The starting design is a 64-residue minibinder whose two helices lie against an Rrf2 family transcriptional regulator from a Planctomycetota bacterium.

Target sequence: MSNGLFPQTVEYALRLMAHLAVAGRNGSLPSQDLAEATDIPLAYVSKVLRKLVVAGLLESQRGHGGGFRLAKSPSRISFAAIMEAVGYEPEPRACAFGQERCDSENPCLLHPAYAALKERFADWARNTTLTDVRRGTSGRYIL

Starting binder sequence: MKLTRKERRRRIRKVLKKFFKEIFKEAIEELIKRGIKPTKKDLKELKKLVKEEFKKMFDILLAN

In silico complex, binder last:
Amino acid sequence: MSNGLFPQTVEYALRLMAHLAVAGRNGSLPSQDLAEATDIPLAYVSKVLRKLVVAGLLESQRGHGGGFRLAKSPSRISFAAIMEAVGYEPEPRACAFGQERCDSENPCLLHPAYAALKERFADWARNTTLTDVRRGTSGRYIL
Amino acid sequence: MKLTRKERRRRIRKVLKKFFKEIFKEAIEELIKRGIKPTKKDLKELKKLVKEEFKKMFDILLAN
């Protein structure tokens, strides 16, 4: 399990949604195609896609070989919304640096730096949408 | 005029490098504000974390 700023489930969700934003513009994509395109195990893909459908970010298509498509315009789907859909919760007192020191009374020495990084990534996620992914060359900080 | 895939990757890398350089600096300033002087080892670990997150975001933004 990664001790980075994003849990693996969040990373998988962002990769799946980013791929759908680009490759799925004309229709739905089945979970098997999504797993192959993203190199994510199919079992994980299925679980993540279900959470994204429950959150109203994806639509599931009925029928044989059914697939998934964006339920909203890419401009209305932020990275923060995707993270929330899969249960992202910032770790309140977790030590990113693995030193024996952190308990409820004694946060680690570098905790303020880690907290600042997490807040800036959260702000970035709130301000980044799937339109930024599709336009990679014309987004707010690209071109 | 449309950018090539190579040009798009270059621009995204440049923007992300600037973003991650800024947040690394801000993280260090937060320690300094609190009278905490990070060791060389602490800075190395913080840089490693930032680099790993840079790569993840770059890959996500170029997921096509």

Nothing here has been assayed; all structures and effects on binding are a model's predictions.

The binder's first helix sets F19, I23 and A27 along a target helix bearing A113, L117, F121 and W124, while binder E26 forms a salt bridge with target R120. The second helix runs back alongside, placing L46, E53, M57 and I60 on an adjoining, largely hydrophobic surface. Each mutant is made from the best design so far, called the baseline, and compared with it.

The mutant R8->S + R34->Y gives a large loss of predicted affinity. These arginines sit at opposite ends of the first helix, R8 against target G136 and R34 against target P112. Without them, the binder has no reliably modelled position. Serine gives up reach, tyrosine adds a rigid ring and both remove positive charge, but their effects cannot be separated here.

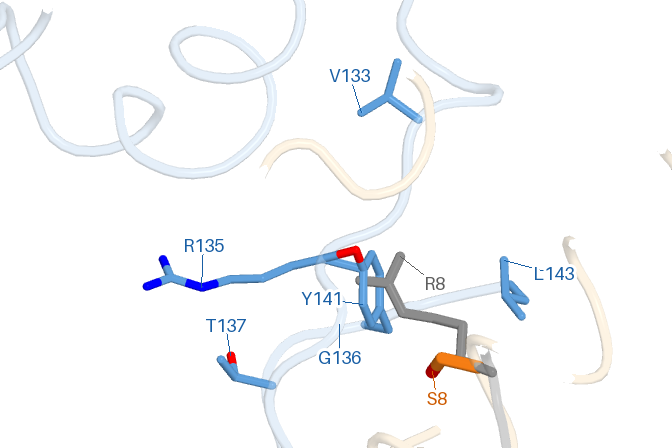
R8->S near target R135, G136 and T137, with the old side chain in gray, the new one in orange and target residues in blue. These views use one predicted model apiece and draw its polar contacts as dashes; the discussion ignores those that don't recur across predictions.

Introducing I23->D is predicted to lower binding sharply. In the middle of the first helix, I23 rests on target L117, R120 and F121, whereas the mutant cannot be placed with confidence. Aspartate is costly to strip of water, and nearby target R120 apparently does not compensate for putting a charge against nonpolar side chains.

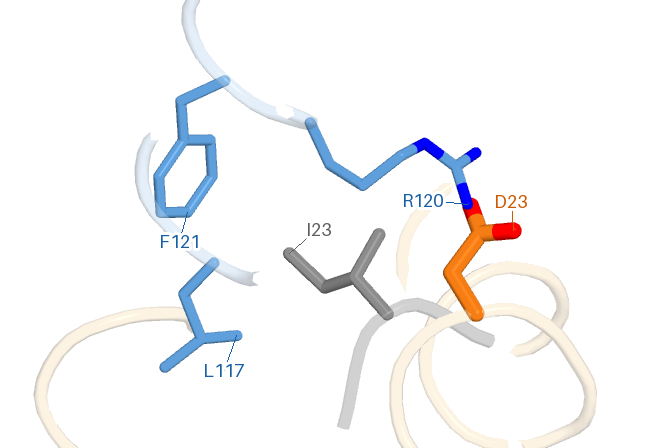
I23->D laid onto the baseline pose, beside target L117, R120 and F121.

Judged against the baseline, F19->G confers greatly diminished predicted binding. The phenylalanine projects from the first helix onto the rings of target F121 and W124, and no dependable pose remains without it. Glycine removes that packing surface and also tends to destabilize helices, so both effects may contribute.

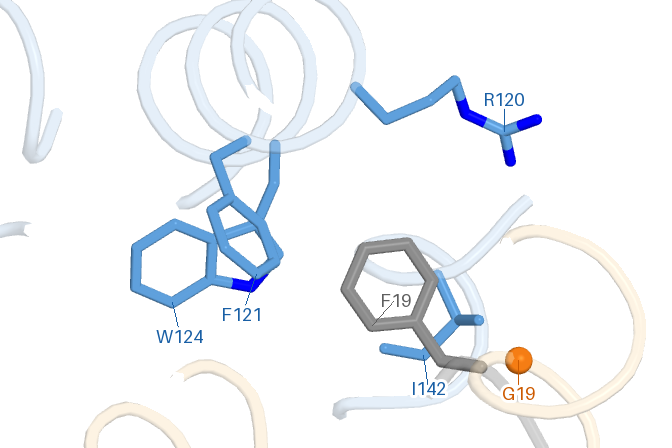
F19->G with target R120, F121 and W124.

For M57->Y, the result is a loss of predicted affinity. M57 reaches from the second helix into an aromatic cluster of target F6, F121 and W124. The mutant's placement is uncertain, but a flexible methionine plausibly fits between these rings more easily than a rigid tyrosine tipped with a polar hydroxyl.

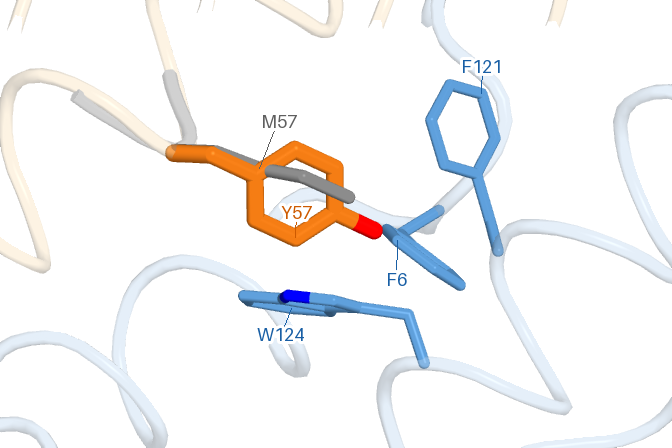
M57->Y among target F6, F121 and W124.

Introducing L46->K + E53->L is expected to lower binding severely. On the second helix, L46 contacts target F97, A113 and L117, while E53 lies against target G4, L5 and F121 and hydrogen-bonds to the backbone of that leucine. No convincing complex emerges for the mutant. Lysine brings charge to a nonpolar patch, and a leucine side chain cannot make the hydrogen bond; either could account for the loss.

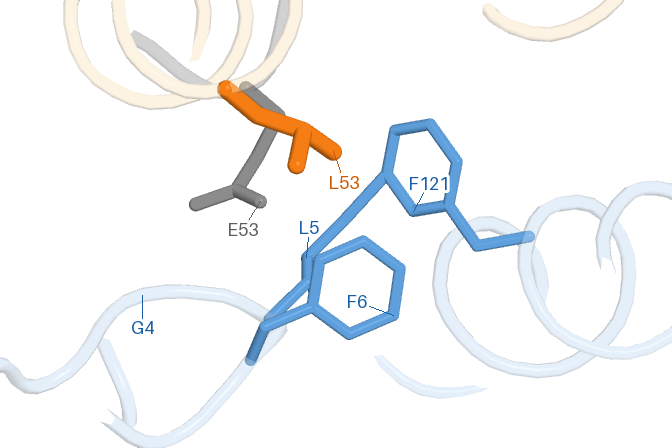
E53->L laid onto the baseline pose, near target G4, L5, F6 and F121.

Compared with the baseline, F19->I confers diminished predicted binding. The original contact with target F121 and W124 gives way to an uncertain pose, although the penalty is smaller than with glycine. This ordering suggests that hydrophobic bulk does part of the job, and that a flat aromatic ring suits the site better than a branched aliphatic group.

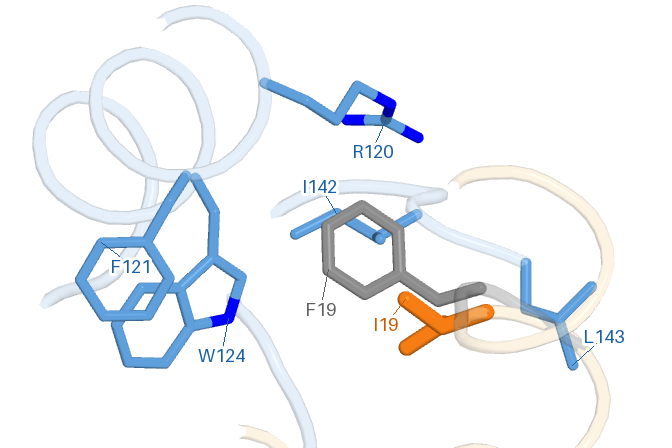
F19->I beside target R120, F121 and W124.

The mutant E26->K shows a steep drop in predicted affinity. Glutamate on the first helix pairs with target R120, and lysine would turn that attraction into repulsion. The mutant has no trustworthy pose to inspect, but the charge reversal is the likely cause.

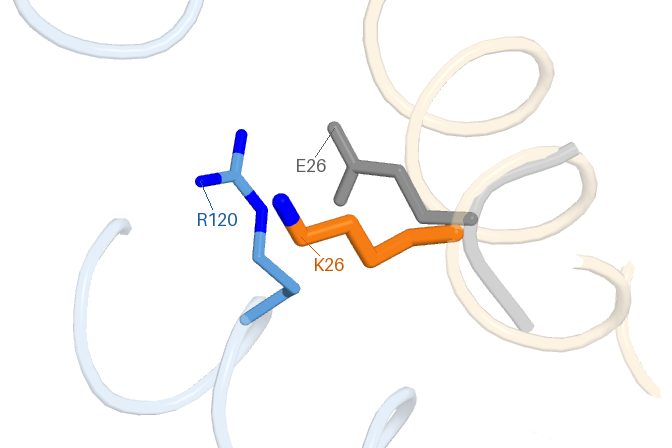
E26->K and target R120.

Introducing R8->Y is predicted to lower binding. Arginine touches target G136, whereas tyrosine lies against target E11, L14 and R15 in a shifted pose. Binder M1 and K2 now reach target V22 and A37, and binder R5 forms a salt bridge with target E11. Meanwhile, binder I12, A27 and L31 lose their respective contacts with target G136, L117 and P112. The gains near the binder's N-terminus seem not to repay the packing lost along the first helix.

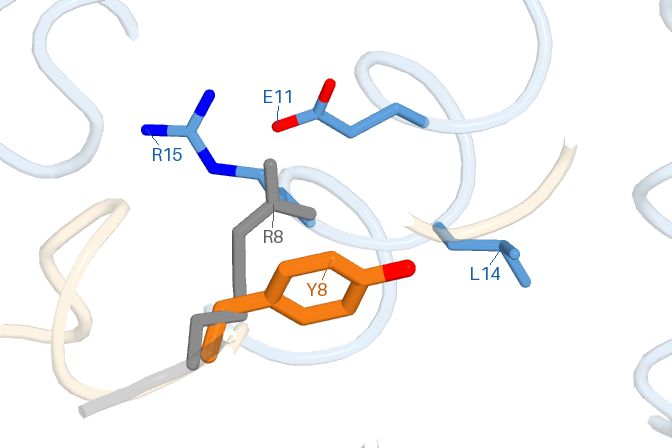
R8->Y with target E11, L14 and R15, the old binder laid onto the new pose.

Judged against the baseline, M57->K confers much weaker predicted binding. Methionine nestles among target F6, F121 and W124, but the lysine mutant has no well-defined placement. Because both side chains are long and flexible, the comparison points to burial of a charge as the problem.

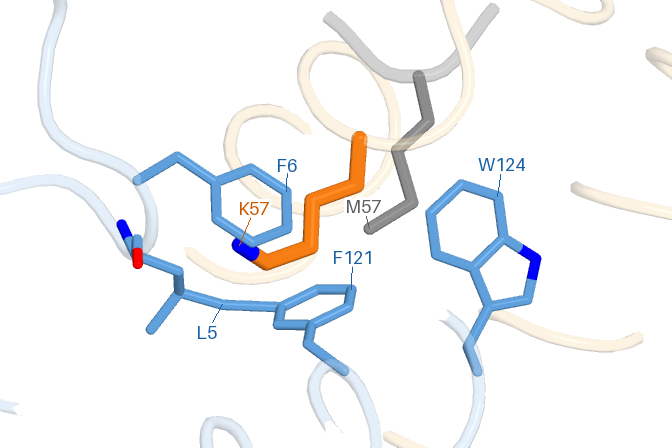
M57->K laid onto the baseline pose, among target F6, F121 and W124.

With L61->G comes a large loss of predicted affinity. L61, near the end of the second helix, only grazes target F79 and V133, yet the mutant cannot be positioned reliably. Such light contacts do not explain the size of the loss. Glycine may loosen the helical turn that also presents binder I60.

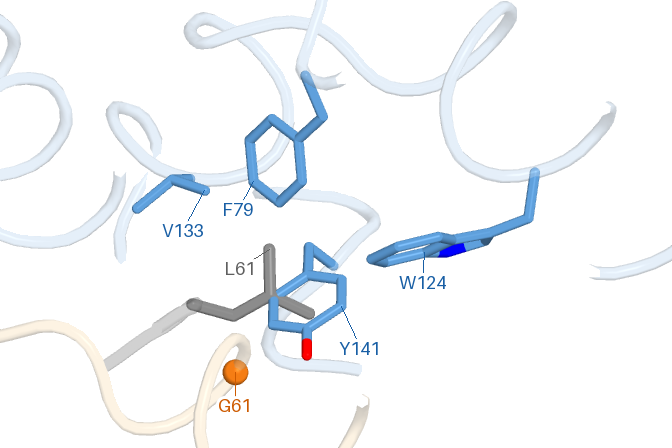
L61->G near target F79, W124 and V133.

Introducing A27->S + M57->E is expected to lower binding greatly. In the baseline, A27 faces target A113 and L117, and M57 occupies the target's aromatic cluster; the mutant's contacts are uncertain. Both substitutions bring polarity to hydrophobic surfaces. A penalty for glutamate would agree with the lysine result at position 57, although serine may share the responsibility.

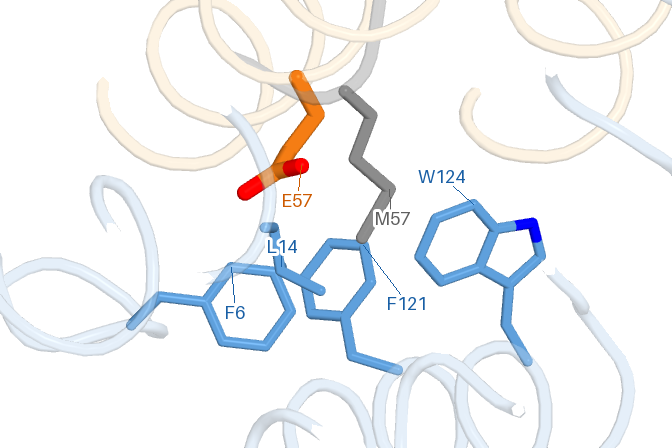
M57->E laid onto the baseline pose, with target F6, L14, F121 and W124.

Relative to the baseline, I23->A confers improved predicted binding. Isoleucine contacts target L117, R120 and F121, while alanine keeps only the arginine contact. Elsewhere, binder L61 now settles against target F79. Alanine favors helix formation, and its small size may let the binder seat differently. The earlier aspartate result therefore probably reflects charge or poor helix formation more than lost bulk. I23->A is carried forward into the new baseline.

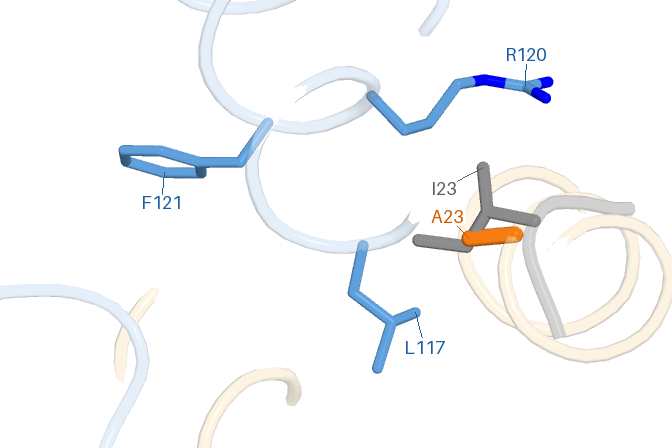
I23->A beside target L117, R120 and F121.

The mutant L46->V is roughly at parity in predicted affinity. In the current baseline L46 touches target A113, and valine touches target F97 instead. Binder F19 and F20 gain contact with target F121, as does binder E30 with target A116. However, binder A23 and L49 part from target R120 and Y114, and binder E53 loses its hydrogen bond to target L5. These changes appear to cancel, and L46 stays.

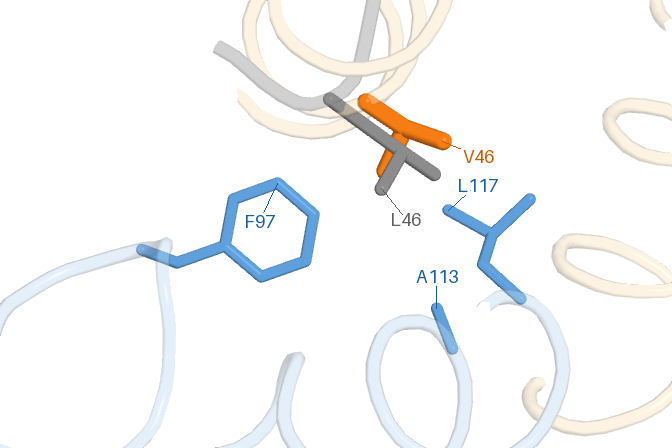
L46->V with target F97, A113 and L117.

Introducing L61->M is predicted to raise binding. Methionine keeps the leucine's contacts with target F79 and W124 and extends to target V133. Binder L3 also meets target R135, while binder R11 hydrogen-bonds to that residue's backbone and rests on target G136. Taken with the glycine result, this suggests that position 61 benefits from a nonpolar side chain with reach and flexibility. L61->M joins I23->A in the baseline.

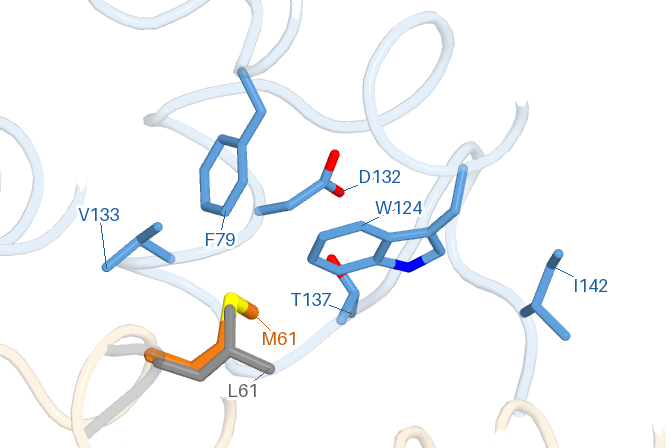
L61->M among target F79, W124 and V133.

Judged against this baseline, E45->F confers essentially no change in predicted binding. Glutamate on the second helix only brushes target L110, whereas phenylalanine lies against target F97, P107 and L110. The added contact brings no clear benefit, perhaps because the ring remains partly exposed at the edge of the interface. E45 is retained.

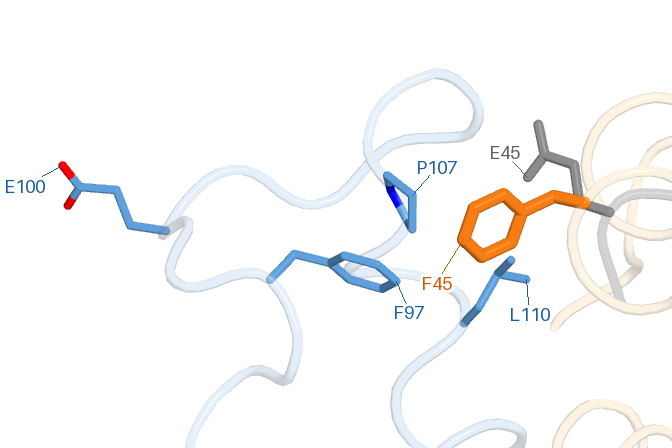
E45->F near target F97, P107 and L110.

For R11->Y + A63->L, the outcome is a large loss of predicted affinity. Tyrosine meets target Y141 but gives up the arginine's hydrogen bond to target R135 and its contact with target G136. At the binder's C-terminal end, leucine keeps the alanine's contacts with target A18 and V22 and adds target V133, but the backbone hydrogen bond to target H19 disappears. The second helix gains packing against target F97 and L5, while binder L3, I12 and V15 lose contacts along the target's R135 to T137 loop. A loosened hold on that loop may matter, though neither substitution is isolated, and neither is kept.

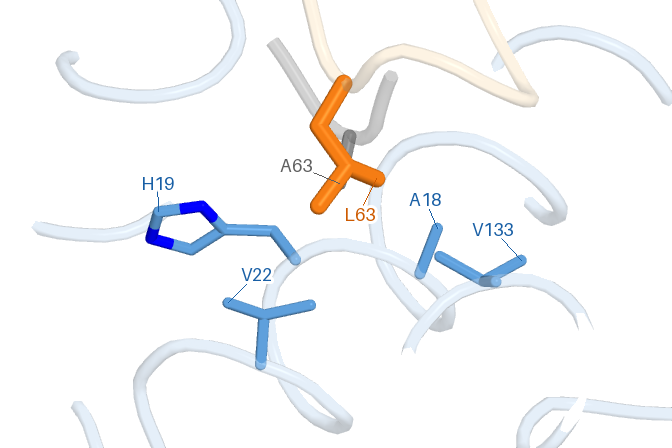
A63->L with target A18, H19, V22 and V133.

Introducing V15->S + A27->M is predicted to raise binding. Both sit on the first helix. Valine contacts target T137 and S138, and serine keeps only the threonine; methionine meets target A113 and L117, as alanine does. Binder I60 gains target F6, while binder V50 and K56 lose target L117 and E11, respectively. Serine may suit the polar loop, and methionine may cover the hydrophobic patch more fully, but the gain can be assigned only to the pair. Both are carried forward.

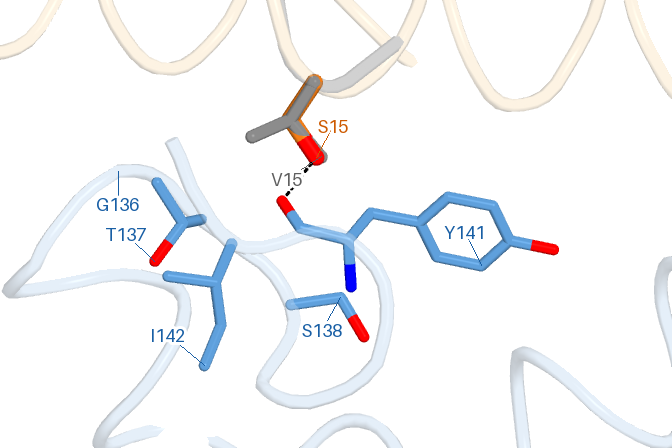
V15->S beside target T137, S138 and Y141.

The best design overall carries V15->S + I23->A + A27->M + L61->M. It has a confidently modelled interface and is predicted to bind far better than the starting design.

Final binder sequence: MKLTRKERRRRIRKSLKKFFKEAFKEMIEELIKRGIKPTKKDLKELKKLVKEEFKKMFDIMLAN

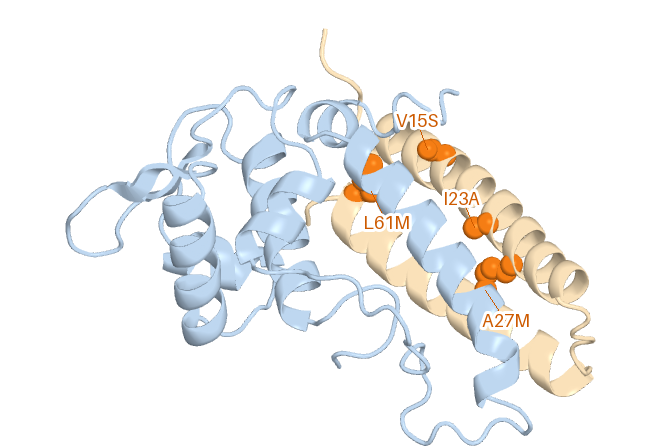
The whole final complex, with the target pale blue, the binder pale orange and the side chains that differ from the start as orange spheres.

The predictions favor a binder that covers the target's aromatic surface of F6, F79, F121 and W124 with well-fitted nonpolar side chains. Among the residues tried, that means phenylalanine at binder position 19 and flexible methionines at 57 and 61, with I60 packing alongside. Position 23 does best with a small, uncharged alanine. Methionine at 27, over target A113 and L117, is favored in combination with serine at 15, and position 46 accepts either leucine or valine.

Around this core, the predictions favor an acidic residue at binder position 26, opposite target R120, which binder E22 also pairs with in the final model. That model has hydrogen bonds from binder R8 and R11 to the target backbone between V133 and R135, from binder E53 to the backbone of target L5, and from the backbone of binder A63 to target H19, although their separate contributions are not established.

The changes to avoid, by the same predictions, are charge within the hydrophobic interface, a positive residue at 26, glycine at 19 or 61, and tyrosine at 8 or 57. Extra contact alone, as with phenylalanine at 45, need not improve predicted binding; the favored designs refine the fit of the core while keeping the polar contacts around it.